Substitutions in a minibinder against a bacterial DUF4911 protein

The target is a bacterial DUF4911 domain-containing protein, possibly a single domain of it.

Target sequence: MKFLTTFKISKGFDGWLQLIDDLQPYMDKYGYKMLFASTNDDETVVYDLGEANDPDMAMKMLSEPDVINMRKEAGVDLESQEVLSTISKHKIW

Its site combines a helical region, including Asp56, Met59, Lys60, Pro65 and Leu78, with strand residues such as Met1, Phe3, Val83 and Thr86. A 93-residue minibinder faces it with two helices and their connecting loop.

Starting binder: SEKAERVRKAVEEYFRKVKEKLKEDVKKLNDDDIRVVVKQEIRWFKAFLRIVMGPGGSEEVFQATLRDFIRLVTAIADEQMRENAKRRGLKNN

Backbone model:
Amino acid sequence: MKFLTTFKISKGFDGWLQLIDDLQPYMDKYGYKMLFASTNDDETVVYDLGEANDPDMAMKMLSEPDVINMRKEAGVDLESQEVLSTISKHKIW
Amino acid sequence: SEKAERVRKAVEEYFRKVKEKLKEDVKKLNDDDIRVVVKQEIRWFKAFLRIVMGPGGSEEVFQATLRDFIRLVTAIADEQMRENAKRRGLKNN
């Protein structure tokens, strides 16, 4: 299942990309894959498309105390997160 | 109707899965992180419910179903926060 999400960040897009690299072991463990991510002009908002083998496992990853702390420390505003849509099809050119 | 029955079954399965998963996940969390996780669960459920009901779904049914889900996840969170407070009382004694 694929999810298009958005959230605010306070430490820029490169800081968020480092977070994603640091989260790779958790993403592997819980069967989550980042398909793409993007940011606005001032790098205060992220839009990402993720794919989860099992949405329950993806939520379990997001509920790990270490993951919650890593996202907070990287500047993710956890209260700002929105799920914009589930996604059935995507294409990258 | 057949569509209404499919929606009802999908919602029941979602409630069952979240009830089991969330009870385990909150045991590892402090109260602030429990609140974060509950808000995440509500956001994901809203997106799921909009998709499964579709554009022709009753807004009254949507809001009622959402209230039931919020009640479920809040009850799980409150139970764990009471257990956390009990643990703090034991440490202070």

All structures and binding outcomes here are computed rather than measured. Each round alters the template, the best binder so far, and is compared with it.

1. Problem: Would V37T likely compromise the binder's hold on the target? Solution: Yes, the hold is predicted to weaken. Binder Val37, in helix 2, rests against target Ser63. Threonine is similar in size but polar, which may suit this spot poorly, though the variant cannot be placed reliably on the target.

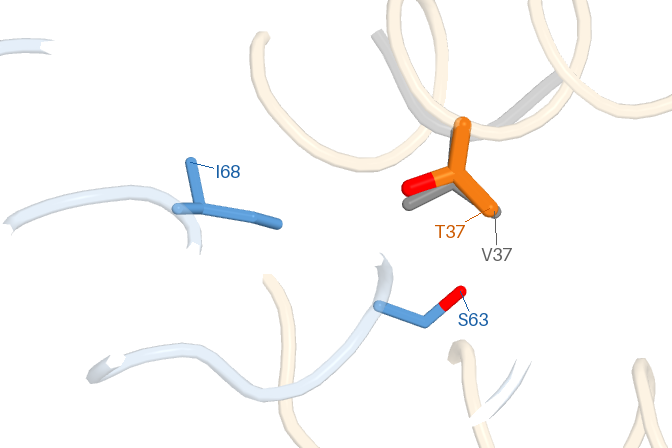
V37T near target Ser63 and Ile68, with the old side chain gray, the new one orange and target residues blue. These views use one predicted model apiece and draw its polar contacts as dashes; the text goes by what most predictions agree on, which may be fewer bonds.

2. Problem: Assume L29Y and D33T are introduced together. Is binding predicted to drop? Solution: Yes, it is predicted to drop. The binder's loop residue Leu29 touches target Pro65, while its Asp33, in helix 2, meets target Ile68 and forms a salt bridge with Lys72. The new contacts are uncertain, and neither substitution can be blamed alone.

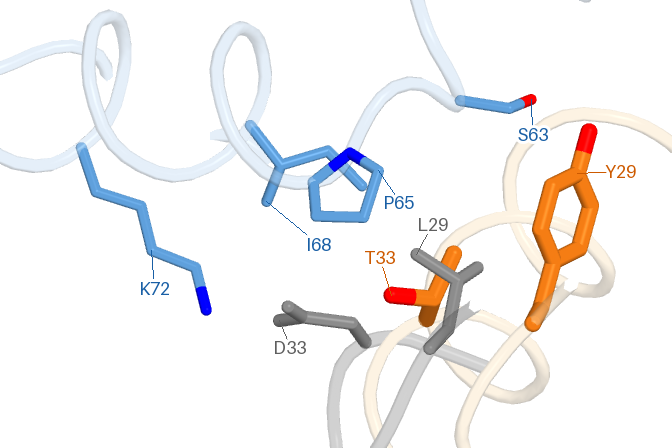
L29Y and D33T near target Pro65, Ile68 and Lys72.

3. Problem: What would you expect from L29Q? Solution: Expect weaker binding, likely. No dependable arrangement emerges, but a polar amide is plausibly a poorer partner than leucine for the nonpolar ring of target Pro65.

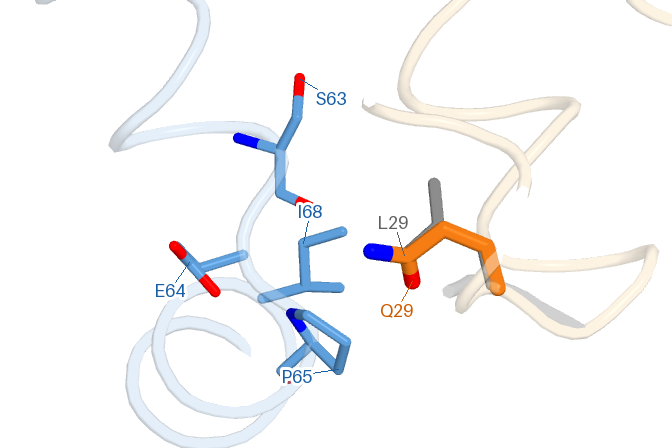
L29Q laid onto the template's pose, near target Pro65 and Ile68.

4. Problem: Can K28G be regarded as beneficial for engaging the target? Solution: No, it is predicted to be detrimental. Binder Lys28, in helix 1, pairs with target Glu64 and touches Pro65. Glycine removes the side chain and may loosen the helix, although the variant's placement is unresolved.

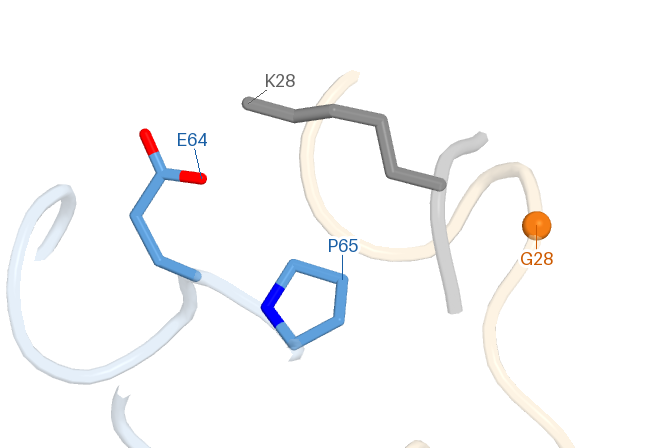
K28G near target Glu64 and Pro65.

5. Problem: How do E41Y and W44N together change affinity? Solution: They are predicted to lower it. In helix 2, binder Glu41 touches target Met59, and binder Trp44 lies against target Phe3, Met59 and Val83. Asparagine may cover this hydrophobic patch poorly, but the new geometry is uncertain and the two effects cannot be separated.

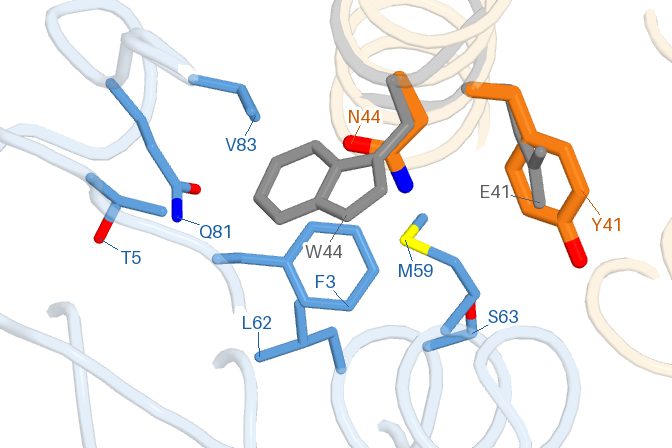
E41Y and W44N laid onto the template's pose, near target Phe3, Met59 and Val83.

6. Problem: Would D33W likely compromise the binder's hold? Solution: Yes, a weaker hold is expected. Tryptophan cannot reproduce the aspartate's salt bridge to target Lys72, and neither can the threonine of round 2. Lost charge is a plausible cause, with no trustworthy structure to confirm it.

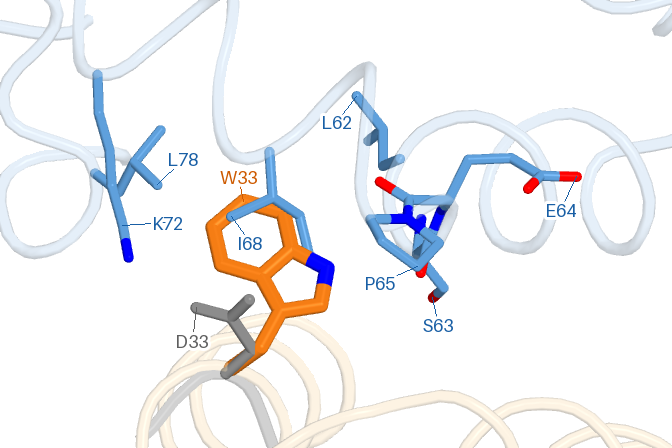
D33W laid onto the template's pose, near target Ile68 and Lys72.

7. Problem: Assume K28L is introduced. Is binding predicted to drop? Solution: No, it is predicted to stay about level, and the template is unchanged. Leucine gives up the salt bridge to target Glu64 and only grazes Pro65. Set beside round 4, this suggests that a helix-friendly side chain matters more here than charge.

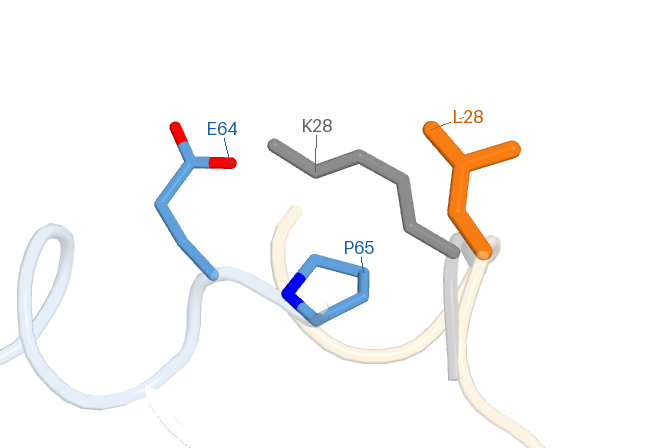
K28L near target Glu64 and Pro65.

8. Problem: What would you expect from L29F? Solution: Expect weaker binding. Phenylalanine is hydrophobic like the leucine that meets target Pro65, yet the variant finds no convincing placement. Shape probably matters in this loop as well as polarity.

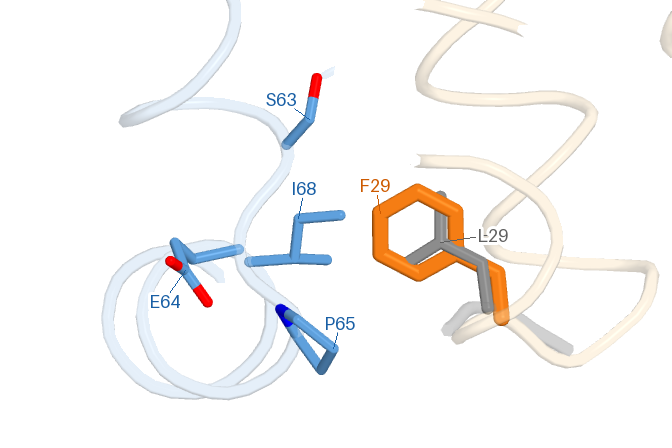
L29F near target Pro65 and Ile68.

9. Problem: Can V36I be regarded as beneficial? Solution: Yes, it is predicted to help, and it joins the template. Both valine and isoleucine contact target Leu78 from helix 2. The extra carbon may fill this nonpolar contact more snugly.

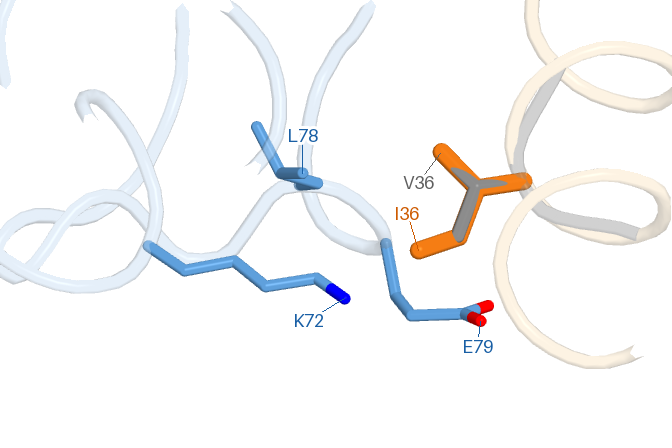
V36I near target Lys72, Leu78 and Glu79.

10. Problem: How does K17Y change affinity? Solution: It lowers predicted affinity sharply. In the current template, Lys17 of helix 1 forms a salt bridge with target Asp56. A bulky, neutral ring probably suits this acidic edge badly, though its position cannot be established.

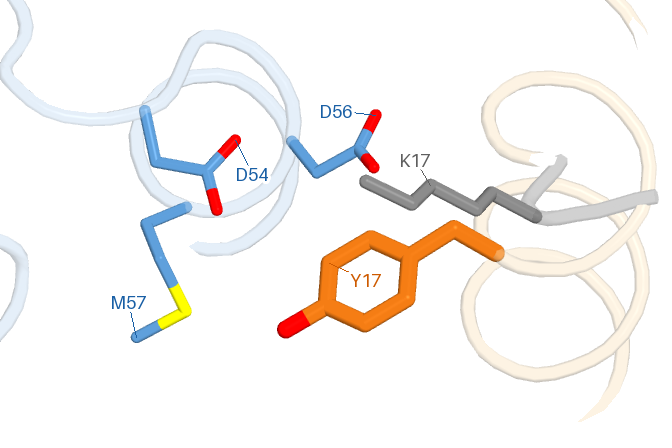
K17Y near target Asp54 and Asp56.

11. Problem: Would V18T likely compromise the binder's hold? Solution: Unlikely; the hold is predicted to tighten, and the substitution is kept. Neither valine nor threonine at this helix 1 position touches the target consistently, so the contacts do not explain the gain.

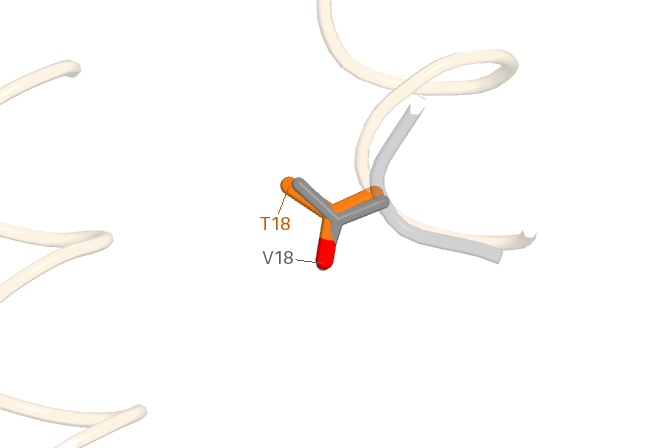
V18T, with no target residue close enough to draw.

12. Problem: Assume K21R and W44Y are introduced together. Is binding predicted to drop? Solution: No, it is predicted to rise greatly, and both enter the template. In helix 1, binder Lys21 touches only target Lys60. Arginine keeps that contact, reaches target Met59, and engages Asp56 through a salt bridge and a hydrogen bond to its backbone. Binder Tyr44 retains the tryptophan's partners, adds target Leu62 and hydrogen-bonds to Gln81. Elsewhere, binder Gln40 gains a hydrogen bond to target Arg71, while binder Lys17 loses its bridge to target Asp56. Either substitution, or both, could be responsible.

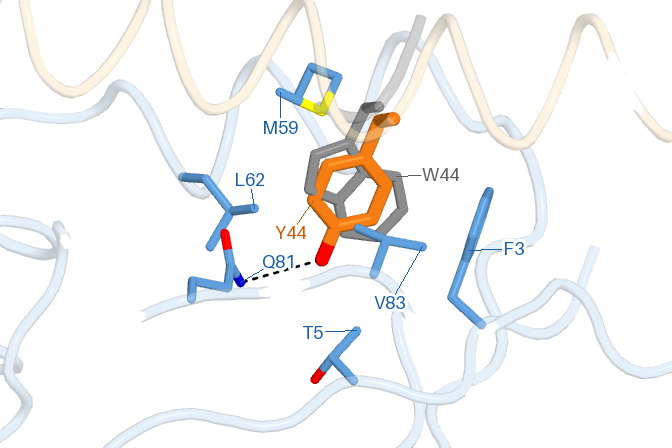
W44Y near target Phe3, Met59, Leu62, Gln81 and Val83.

13. Problem: What would you expect from Y44S? Solution: Expect much weaker binding. Serine still touches target Met59 but loses Phe3, Leu62, Val83 and the hydrogen bond to Gln81. Binder Gln40 also lets go of target Arg71. This hydrophobic patch appears to need a large side chain such as an aromatic ring.

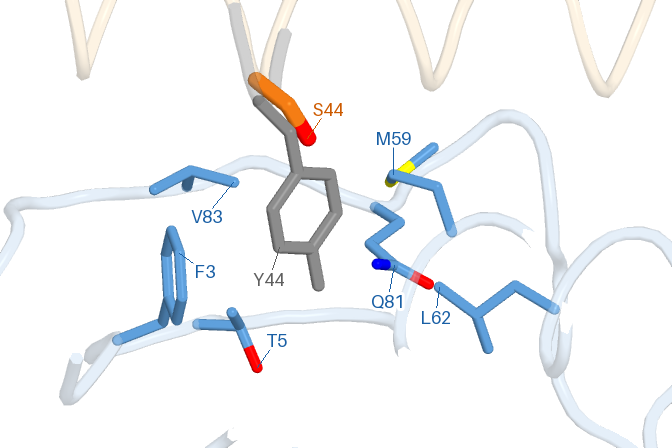
Y44S near target Phe3, Met59, Leu62 and Val83.

14. Problem: Can I51H be regarded as beneficial? Solution: Yes, modelled binding improves, and the template takes it up. Histidine in helix 2 keeps the isoleucine's contact with target Thr86 and adds Met1. Broader coverage of the strands may outweigh the loss of the hydrogen bond between binder Tyr44 and target Gln81.

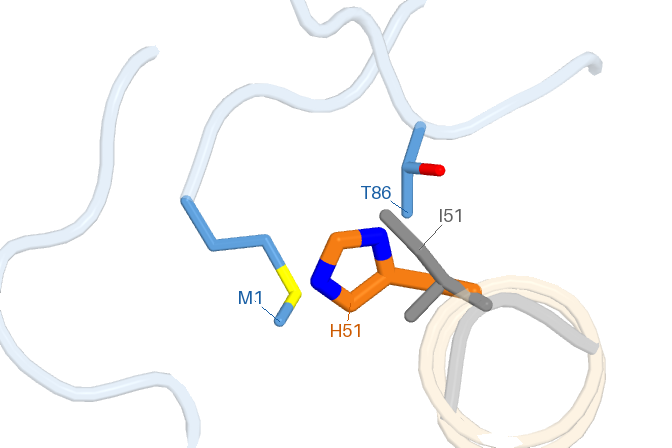
I51H near target Met1 and Thr86.

15. Problem: How does F48Y change affinity? Solution: Predicted affinity stays about the same, so the template keeps Phe48 in helix 2. Either ring leans on target Met1, and the added hydroxyl finds no evident partner.

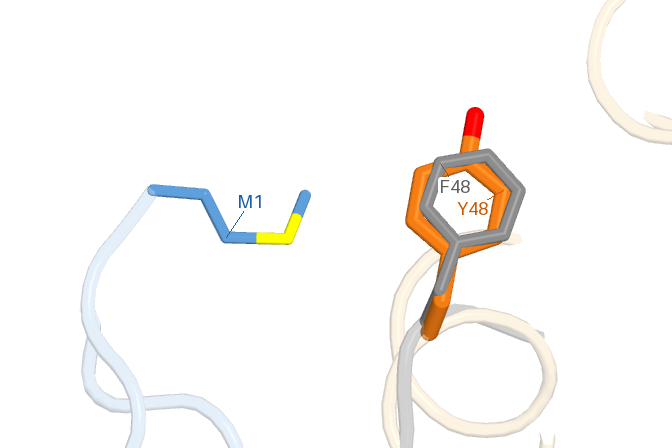
F48Y near target Met1.

16. Problem: Would R21T with A47L likely compromise the binder's hold? Solution: Yes, the predicted hold weakens severely. Binder Thr21 touches target Lys60 but loses the arginine's links to Asp56 and Met59. In helix 2, binder Leu47 adds target Thr86 to the alanine's contacts with Phe3 and Val83. Binder Asp25 disengages from target Lys60 and Ser63, while binder Tyr14, Lys17 and Thr18 gain contacts that apparently fail to compensate. Losing arginine is a plausible cause, but crowding by leucine cannot be excluded.

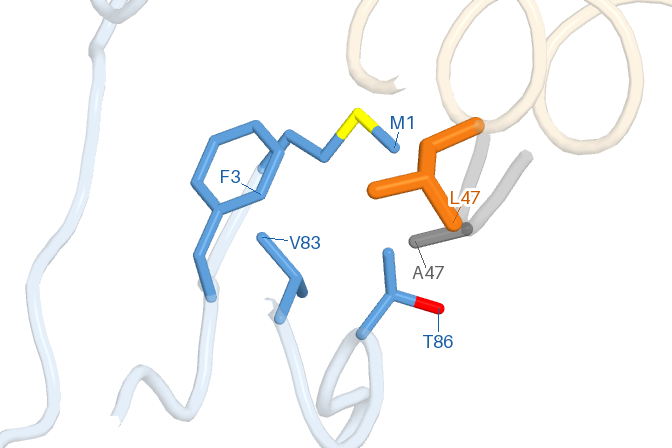
A47L near target Phe3, Val83 and Thr86.

17. Problem: Assume D25Y and L29D are introduced together. Is binding predicted to drop? Solution: Yes, it is predicted to drop steeply. Binder Tyr25, in helix 1, touches target Lys60 and Ser63 but lacks the aspartate's salt bridge to that lysine. Binder Asp29 abandons the leucine's contacts with target Pro65 and Ile68, and other interface contacts rearrange. Lost charge pairing and lost nonpolar packing may both contribute.

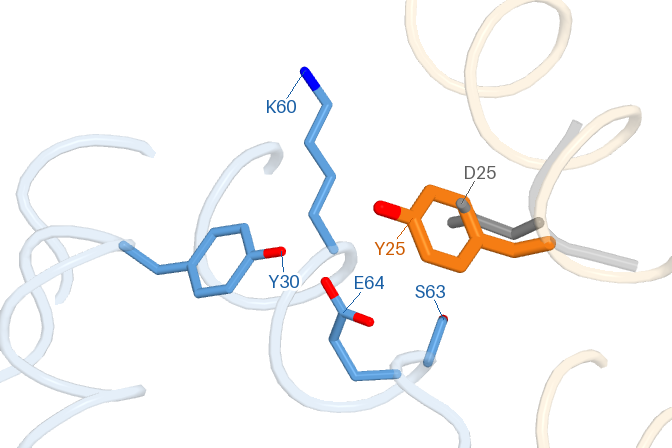
D25Y near target Lys60 and Ser63.

18. Problem: What would you expect from Y14F with K17S? Solution: Expect weaker binding, likely. Binder Tyr14, in helix 1, only brushes target Pro55 and Met59, and phenylalanine brushes just the proline. Binder Ser17 hydrogen-bonds to target Asp56 but forfeits the salt bridge that lysine now makes with Asp54. Lost charge would agree with round 10, although this pair does not isolate it.

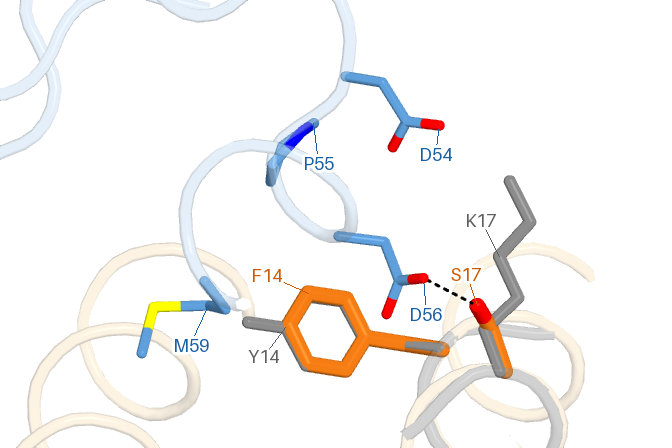
Y14F and K17S near target Asp54, Pro55, Asp56 and Met59.

19. Problem: Can E41W be regarded as beneficial? Solution: No, it is predicted to be detrimental. Tryptophan keeps the glutamate's contact with target Met59 and adds a hydrogen bond to Ser63. However, binder Arg21 loses its contact with target Met59 and its bond to the Asp56 backbone, and binder Gln40 loses its bond to target Arg71. The large ring seems to displace useful neighbors.

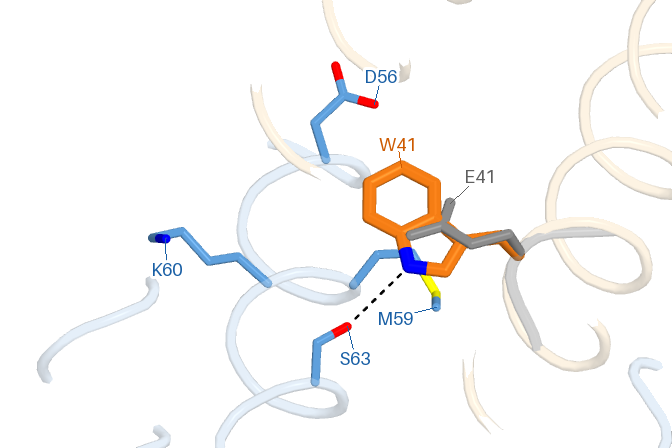
E41W near target Asp56, Met59, Lys60 and Ser63.

The best design overall is the template from round 14. It carries V18T, K21R, V36I, W44Y and I51H, has a confidently modelled interface, and is predicted to bind far better than the start.

Final binder: SEKAERVRKAVEEYFRKTKERLKEDVKKLNDDDIRIVVKQEIRYFKAFLRHVMGPGGSEEVFQATLRDFIRLVTAIADEQMRENAKRRGLKNN

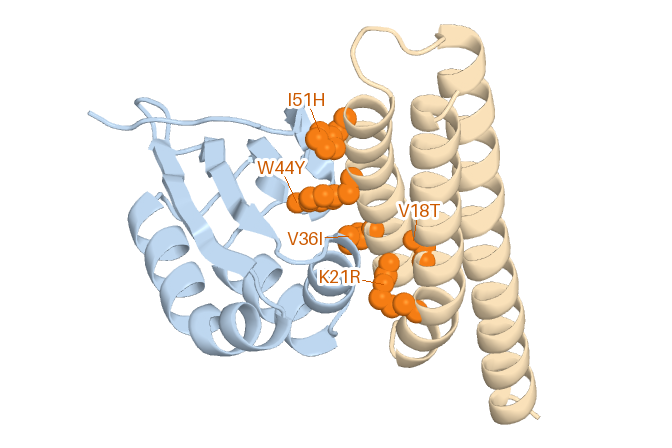
The final complex, with the target pale blue, the binder pale orange and side chains that differ from the start as orange spheres.

Along binder helix 1, the predictions favor complementary charges: Lys17 and Arg21 facing target Asp54 and Asp56, and binder Asp25 facing target Lys60. Binder position 28 accepts lysine or leucine, and threonine is preferred at 18 for reasons the contacts leave open. In the loop, leucine at 29 best suits target Pro65 and Ile68.

Along helix 2, they favor aspartate at 33 for target Lys72, isoleucine at 36 for target Leu78, and valine at 37. They also favor an aromatic ring at 44 over target Phe3, Met59, Leu62 and Val83, and histidine at 51 beside target Met1 and Thr86. Binder Lys39, Gln40 and Arg43 supply polar contacts but are untested. The predictions argue against removing the binder's charges at 17, 21, 25 and 33, and against glycine at 28, polar or aromatic residues at 29, bulky rings at 41 and small polar residues at 44, though some of these lessons rest on paired substitutions.